Designing a minibinder for 5-hydroxymethyl-dUMP N-hydrolase

The target is 5-hydroxymethyl-dUMP N-hydrolase: MAAAMVPGRSESWERGEPGRPALYFCGSIRGGREDRTLYERIVSRLRRFGTVLTEHVAAAELGARGEEAAGGDRLIHEQDLEWLQQADVVVAEVTQPSLGVGYELGRAVAFNKRILCLFRPQSGRVLSAMIRGAADGSRFQVWDYEEGEVEALLDRYFEADPPGQVAASPDPTT

The starting design is a 68-residue minibinder: QRRASAEERDNARLLLLFLIRSGLYEGLVDEEDRKELMEEFYEEAEKPGGNLTKAVDRFFDIVEKRRQ

The predicted pose of the binder on its target:
């Protein structure tokens, strides 16, 4: 059924509507197939709190224009940094060690981003001191969780400190 | 068989995109893999009874072979 879509509604979730928080999610796939459902739940829940950047703009439009000769690793890297710069909150699942996630977190800190790291102690792993030691209880937070609690944890995090829309305040001059 | 809802298709697409990006960053998938997986996903998403997890399953098959 082709719903009679209100133009703004369809555009709002695909383009990161102004004023809606932009969220960036990263995490390691080195935990393998067992983590698929966890990531699905996290991404699905994050959509309640904002636009998940990796879903809407770059990947779909890159597909349409990604036939440029300059594709490949450089384009992927530049696109990722652009998403990190746009994000209001960076959410990282850090249970599995990952060079990629570590790099993204380092850049997110340099961009002065609000960061939530999610760690599962039941994995038996010890979280990197570079990540756990970065926690300041404010802009860089590390929250331990059990897998079954991830939605409730995300609800608590975002309800306690909703991503601000102040930086996207409209300019009233017109 | 019913066609998946727009929300179901969007959630499945987002998961696949997240996985592919992570795989690219870990050196476990390449650009050709990305193109093939996304093409397979959209083919399944456009048909009634399509398997929205087919590309995700193949993604993990690729990754598991390359992790040694």
């Amino acid at each position: 059924m082709a719903a009679a879509m209100v133009p703004g509604r369809s555009e709002s979730w695909e383009r990161g509507e102004p004023g809606r928080p932009a969220l960036y999610f990263c995490g390691s796939i080195r935990g393998g197939r067992e983590d698929r459902t966890l990531y699905e739940r996290i991404v699905s829940r994050l959509r309640r709190f904002g636009t998940v950047l990796t879903e809407h703009v770059a990947a779909a439009e890159l597909g349409a224009r990604g036939e440029e000769a300059a594709g490949g690793d450089r384009l992927i890297h530049e696109q990722d940094l652009e998403w990190l710069q746009q994000a209001d909150v960076v959410v990282a699942e850090v249970t599995q060690p990952s060079l990629g996630v570590g790099y993204e977190l380092g850049r997110a800190v340099a961009f002065n981003k609000r960061i939530l790291c999610l760690f599962r102690p039941q994995s038996g792993r010890v979280l990197s001191a570079m990540i756990r030691g970065a926690a300041d209880g404010s802009r860089f937070q590390v929250w331990d969780y059990e897998e079954g609690e991830v939605e409730a944890l995300l609800d608590r995090y975002f309800e306690a400190d909703p991503p601000g829309q102040v930086a996207a305040s409209p300019d009233p001059t017109t | 068989q019913r066609r998946a809802s727009a929300e179901e298709r969007d959630n499945a697409r987002l998961l696949l995109l997240f996985l592919i990006r992570s795989g690219l960053y870990e050196g476990l998938v390449d650009e050709e893999d990305r193109k093939e997986l996304m093409e397979e996903f959209y083919e399944e998403a456009e048909k009634p009874g399509g398997n929205l997890t087919k590309a995700v399953d193949r993604f993990f098959d690729i990754v598991e072979k390359r992790r040694q």

All structures and binding changes here are computed by a model that judges predicted interfaces, and none is measured.

The binder has three helices and meets the target mainly with the first and third. On helix 1, Phe18 lies against target Phe25, Cys26, Gly27 and Tyr39, while Arg21 reaches target Tyr24 and Trp83. Helix 3 runs past target Ile29, Arg33 and Arg36. Each step edits the template, meaning the best design so far.

1. Binder Val56, on helix 3, rests against target Arg36. Assume Val56Glu is introduced. Is binding predicted to drop? Prediction: No, it is predicted to rise. Glutamate keeps the contact and adds a salt bridge to Arg36, while binder Asp57 loses its own bridge to that arginine. Position 56 may be the better place for the opposite charge. The edit enters the template.

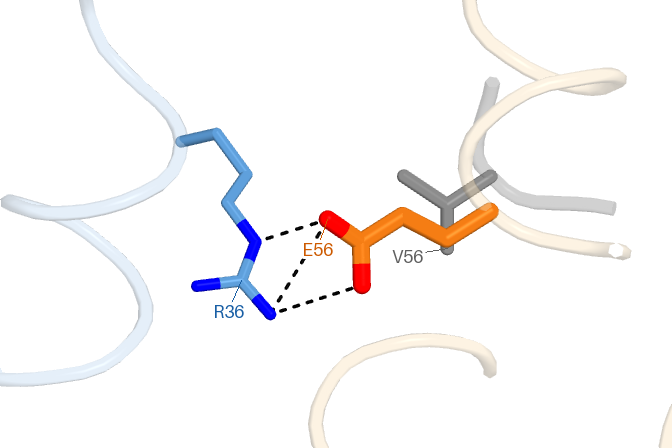
Val56Glu beside target Arg36, with the old side chain in gray, the new one in orange and the target in blue. Here and below, any dashes link polar atoms that lie close in one sampled model; the text follows the consensus of the predictions, so the two can differ.

2. Binder Leu28, in the loop after helix 1, touches target Ile29 and Arg30. Is Leu28Gln worth synthesizing for tighter binding? Prediction: No, it is expected to bind far worse. The variant cannot be placed reliably, so its contacts are unknown. A polar amide may be a poor match for the nonpolar surfaces that leucine covers.

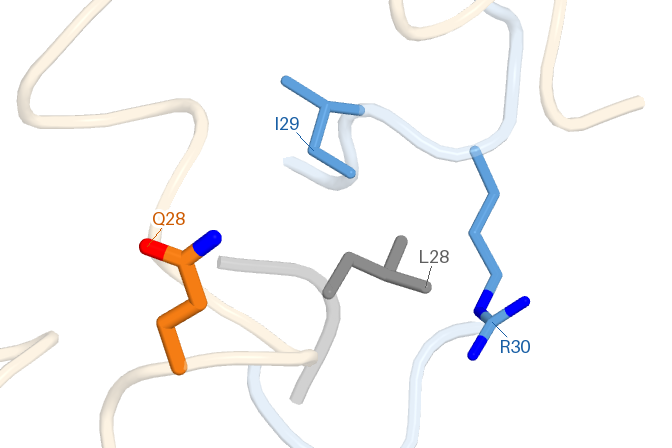
Leu28Gln laid onto the template's pose, near target Ile29 and Arg30.

3. Binder Phe60, on helix 3, lies across target Gly32, Arg33 and Arg36. How does Phe60Thr affect affinity? Prediction: Computed affinity falls sharply. No dependable binding arrangement emerges. Threonine is probably too small to replace a flat ring spread over glycine backbone and arginine side chains.

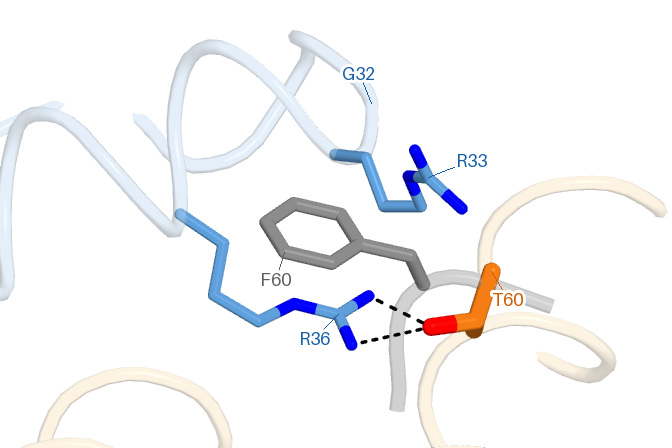
Phe60Thr with target Gly32, Arg33 and Arg36.

4. Binder Leu15, on helix 1, sits against target Tyr39 and Glu40. Suppose Leu15Lys is made. Is binding predicted to drop? Prediction: Yes, it is predicted to drop steeply. The model cannot settle on a complex. Although lysine could in principle pair with Glu40, the position seems to need nonpolar packing, and partly burying a charge is costly.

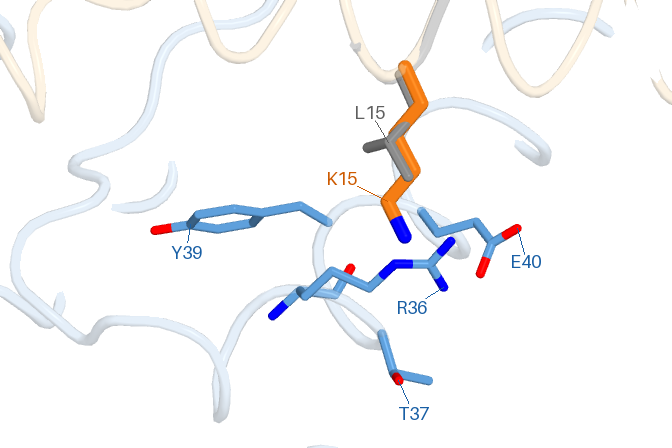
Leu15Lys laid onto the template's pose, near target Arg36, Thr37, Tyr39 and Glu40.

5. Binder Phe60 still covers target Gly32, Arg33 and Arg36. Is Phe60Trp worth making for tighter binding? Prediction: Yes, it is expected to bind better. Tryptophan keeps those partners and also reaches target Ile29. The broader ring apparently outweighs some packing lost by binder Leu14 and Leu28. Trp60 joins Glu56 in the template.

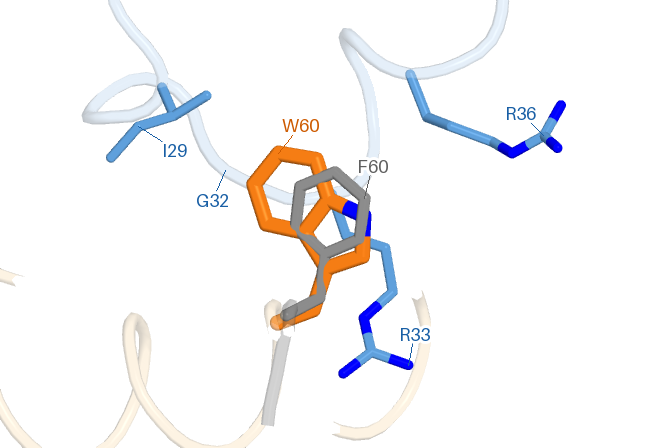
Phe60Trp with target Ile29, Gly32, Arg33 and Arg36.

6. Binder Arg21, on helix 1, leans on target Tyr24 and Trp83 and hydrogen-bonds to Tyr24 and the target's Phe25 backbone. What does Arg21Thr do to affinity? Prediction: Modelled affinity decreases greatly. The binder's placement becomes uncertain. Threonine likely lacks the reach to supply either the packing or the hydrogen bonds of arginine.

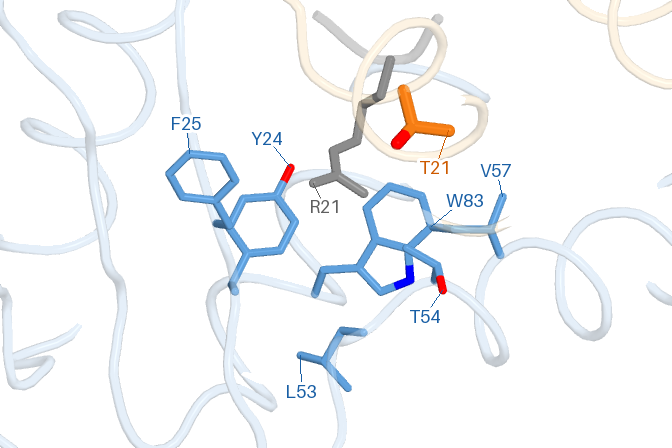
Arg21Thr laid onto the template's pose, with target residues including Tyr24, Phe25 and Trp83.

7. Binder Glu56 touches target Arg36 and forms a salt bridge with it. Assume Glu56Val is introduced. Is binding predicted to drop? Prediction: Yes, it is predicted to drop. Valine still touches Arg36 but cannot pair with its charge, and binder Trp60 loses contact with that arginine. This agrees with step 1, suggesting that the salt bridge matters with either ring at position 60.

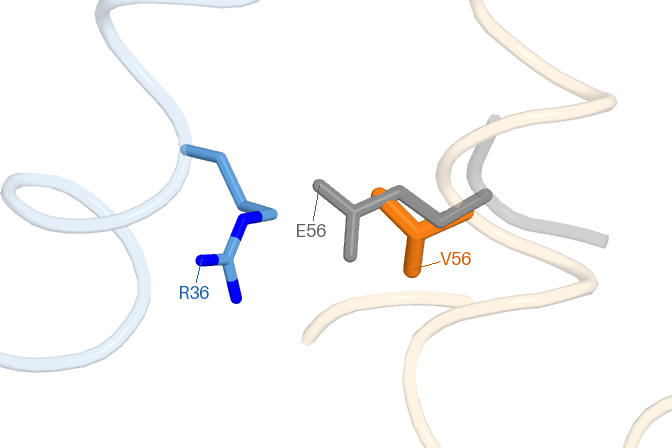
Glu56Val beside target Arg36.

8. Binder Asn11, on helix 1, hydrogen-bonds to target Arg47. Is Asn11Asp worth synthesizing for tighter binding? Prediction: No, its predicted binding is much weaker. There is no trustworthy structure to inspect. An acid near arginine looks attractive, so the known contact does not explain the loss, though the neutral amide's ability to donate hydrogen bonds may matter.

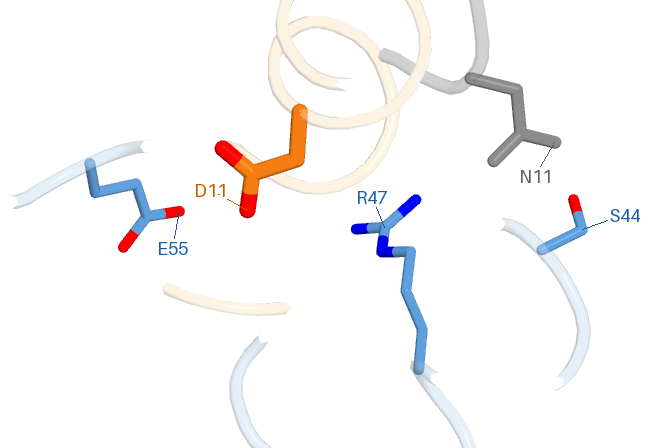
Asn11Asp laid onto the template's pose, near target Ser44, Arg47 and Glu55.

9. Binder Arg34, on helix 2, forms a salt bridge with target Glu61. What is the effect of Arg34Met on affinity? Prediction: Computed affinity suffers a large decrease. Methionine touches target Ala60 instead, and the binder shifts. Binder Arg21, Ser22 and Tyr25 lose interactions with target Trp83, Ile29 and Ile76, respectively. The charge pair may help hold helix 1 in register.

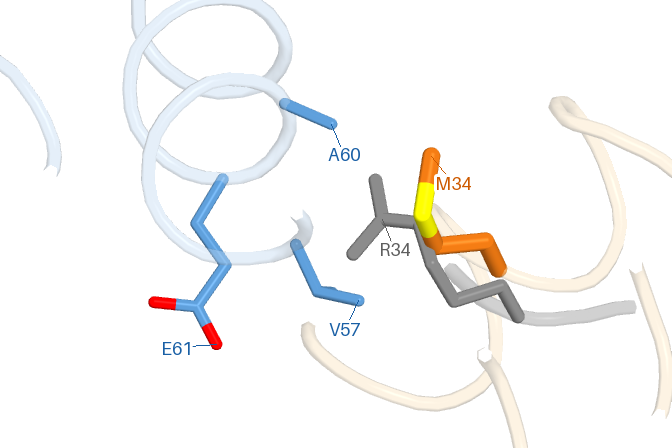
Arg34Met with target Val57, Ala60 and Glu61.

10. Binder Leu28 now rests on target Arg30. Suppose Leu28Asp is made. Is binding predicted to drop? Prediction: Yes, weaker binding is predicted. This is despite aspartate forming a salt bridge with Arg30 and touching target Ile29. Binder Asn11 and Leu14 gain contacts, while binder Ser22 loses its hydrogen bond to the Ile29 backbone. Together with step 2, this suggests that the position prefers a nonpolar side chain, with the bridge compensating only in part.

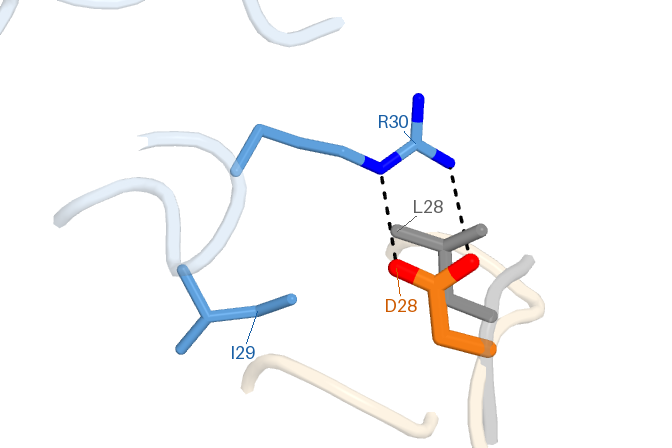
Leu28Asp with target Ile29 and Arg30.

11. Binder Leu19, on helix 1, only grazes target Ile29 and Tyr39. Is Leu19Trp worth making for tighter binding? Prediction: No, it is expected to bind worse. Tryptophan presses against target Ile29, Asp35, Arg36 and Tyr39, but binder Ser22 again loses its bond to the Ile29 backbone. The extra bulk may disturb the neighbouring fit more than it helps.

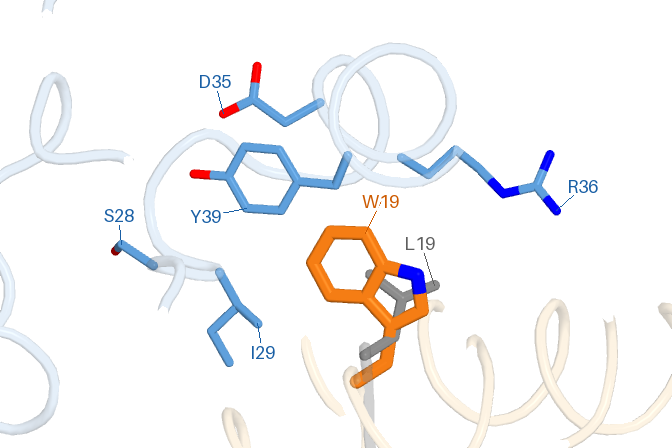
Leu19Trp with target Ser28, Ile29, Asp35, Arg36 and Tyr39.

12. Binder Trp60 spans target Ile29, Gly32, Arg33 and Arg36. How does Trp60Asp affect affinity? Prediction: Modelled affinity falls a long way. Aspartate forms salt bridges with the arginines, but the binder moves, and its Arg21 and Ser22 lose hydrogen bonds to target Tyr24 and Gly27. As steps 3 and 5 also suggest, this site seems to need a broad aromatic surface, which charge pairing does not replace.

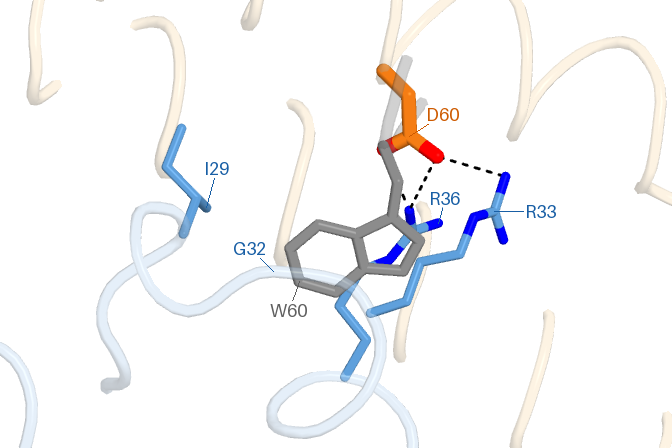
Trp60Asp with target Ile29, Gly32, Arg33 and Arg36.

13. On helix 1, binder Asp10 forms a salt bridge with target Arg47, and binder Leu14 touches target Arg47 and Thr54. Assume Asp10Glu and Leu14Ala are introduced together. Is binding predicted to drop? Prediction: No, it is predicted to rise. Glu10 lies against target Trp13 and Glu14, hydrogen-bonding to the latter's backbone despite their like charges, while Ala14 makes only faint contact. Binder Arg9 and Ala45 now meet target Trp13, and binder Tyr42 meets target Arg9. The target's N-terminal loop may fit more closely, but neither edit can be credited alone. Both enter the template.

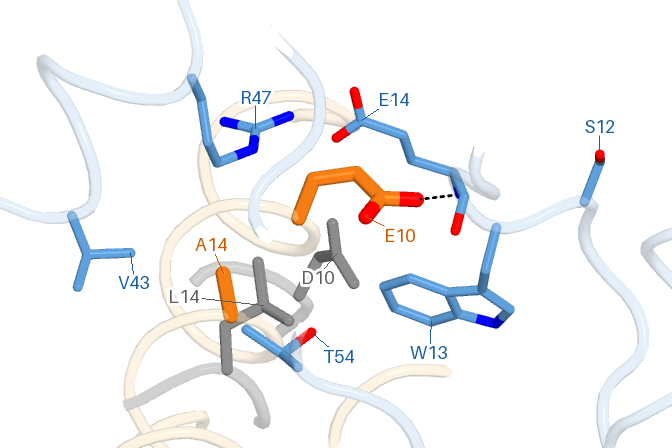
Asp10Glu and Leu14Ala with target residues including Trp13, Glu14, Arg47 and Thr54.

14. Binder Glu10 contacts target Trp13 and Glu14, and binder Val63, on helix 3, touches target Ile29. Is a variant with Glu10Ala and Val63Leu worth synthesizing for tighter binding? Prediction: Probably not, as predicted binding is about the same. Ala10 scarcely reaches the target, while Leu63 keeps Ile29 and adds target Gly32. Binder Arg9, Arg13 and Phe41 lose contact with target Trp13. The edits may offset each other, or each may matter little. The template is unchanged.

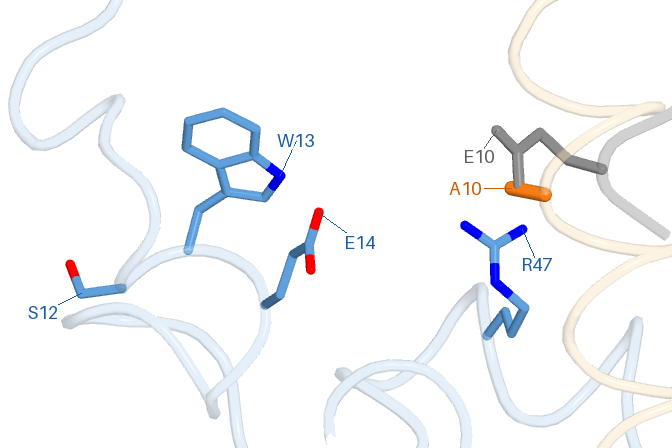
Glu10Ala with target Ser12, Trp13, Glu14 and Arg47.

15. Binder Arg9, on helix 1, lies against target Trp13, and binder Glu46, on helix 2, just brushes target Gly8 and Trp13. What do Arg9Ala and Glu46Gln together do to affinity? Prediction: Computed affinity decreases sharply. Neither new residue keeps a stable contact. The binder shifts, its Glu10 and Arg13 leave Trp13, and its Arg21 loses the hydrogen bond to target Tyr24. The shift may be the main cost, since step 14 sheds Trp13 contacts without a net penalty. The effects of the two edits cannot be separated.

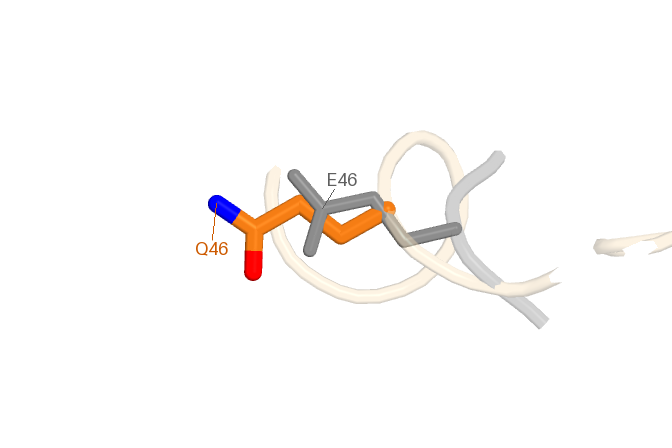
Glu46Gln, with the old binder laid onto the new pose and no target residue near enough to draw.

16. Binder Tyr25, on helix 1, hydrogen-bonds to target Tyr24 and Asp80 and touches target Ile76, Asp80 and Glu104. Suppose Tyr25Lys is made. Is binding predicted to drop? Prediction: No, stronger binding is predicted. Lysine keeps the bond to Tyr24 and forms salt bridges with Asp80 and Glu104. Elsewhere, binder Asp57 regains its bridge to target Arg36, while binder Ser22 and Glu26 lose some contacts. A positive charge likely suits this acidic patch better than a neutral ring. The edit is kept.

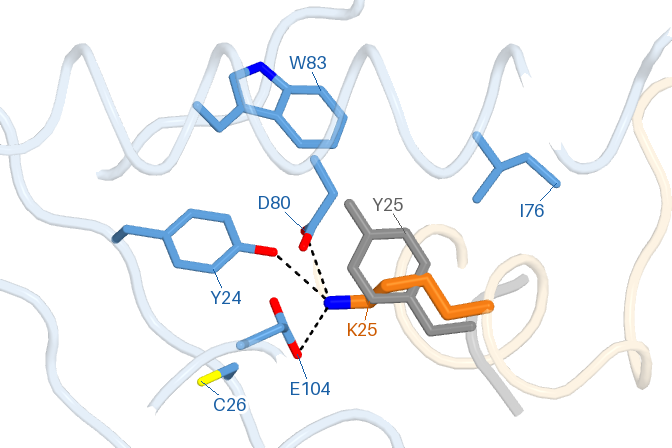
Tyr25Lys with target residues including Tyr24, Ile76, Asp80 and Glu104.

The best design overall comes from step 16 and carries Asp10Glu, Leu14Ala, Tyr25Lys, Val56Glu and Phe60Trp. It is predicted to bind far better than the start, and its interface is modelled with confidence.

Its sequence is: QRRASAEERENARALLLFLIRSGLKEGLVDEEDRKELMEEFYEEAEKPGGNLTKAEDRFWDIVEKRRQ

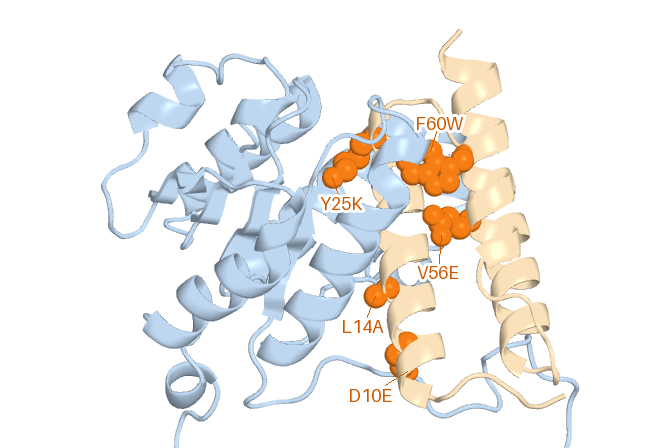
The whole final complex, with the target in pale blue, the binder in pale orange and the side chains that differ from the start as orange spheres.

On binder helix 3, the predictions favor a large aromatic at position 60, tryptophan over phenylalanine, covering target Ile29, Gly32, Arg33 and Arg36, with glutamate at 56 to pair with Arg36. On helix 1, they favor arginine at 21 against target Tyr24 and Trp83, lysine at 25 for target Asp80 and Glu104, nonpolar leucine at 15 and neutral asparagine at 11. Glutamate at 10 with alanine at 14 is favored as a pair. The predictions also support keeping binder Leu28 and Arg34, and leaving binder Arg9 and Glu46 together in place.

They count against small polar residues at 21 or 60, polar replacements at 28, lysine at 15, aspartate at 11 and a bulky ring at 19. New salt bridges are favored where they preserve the surrounding fit, as at 25 and 56, but not as substitutes for the packing at 28 and 60.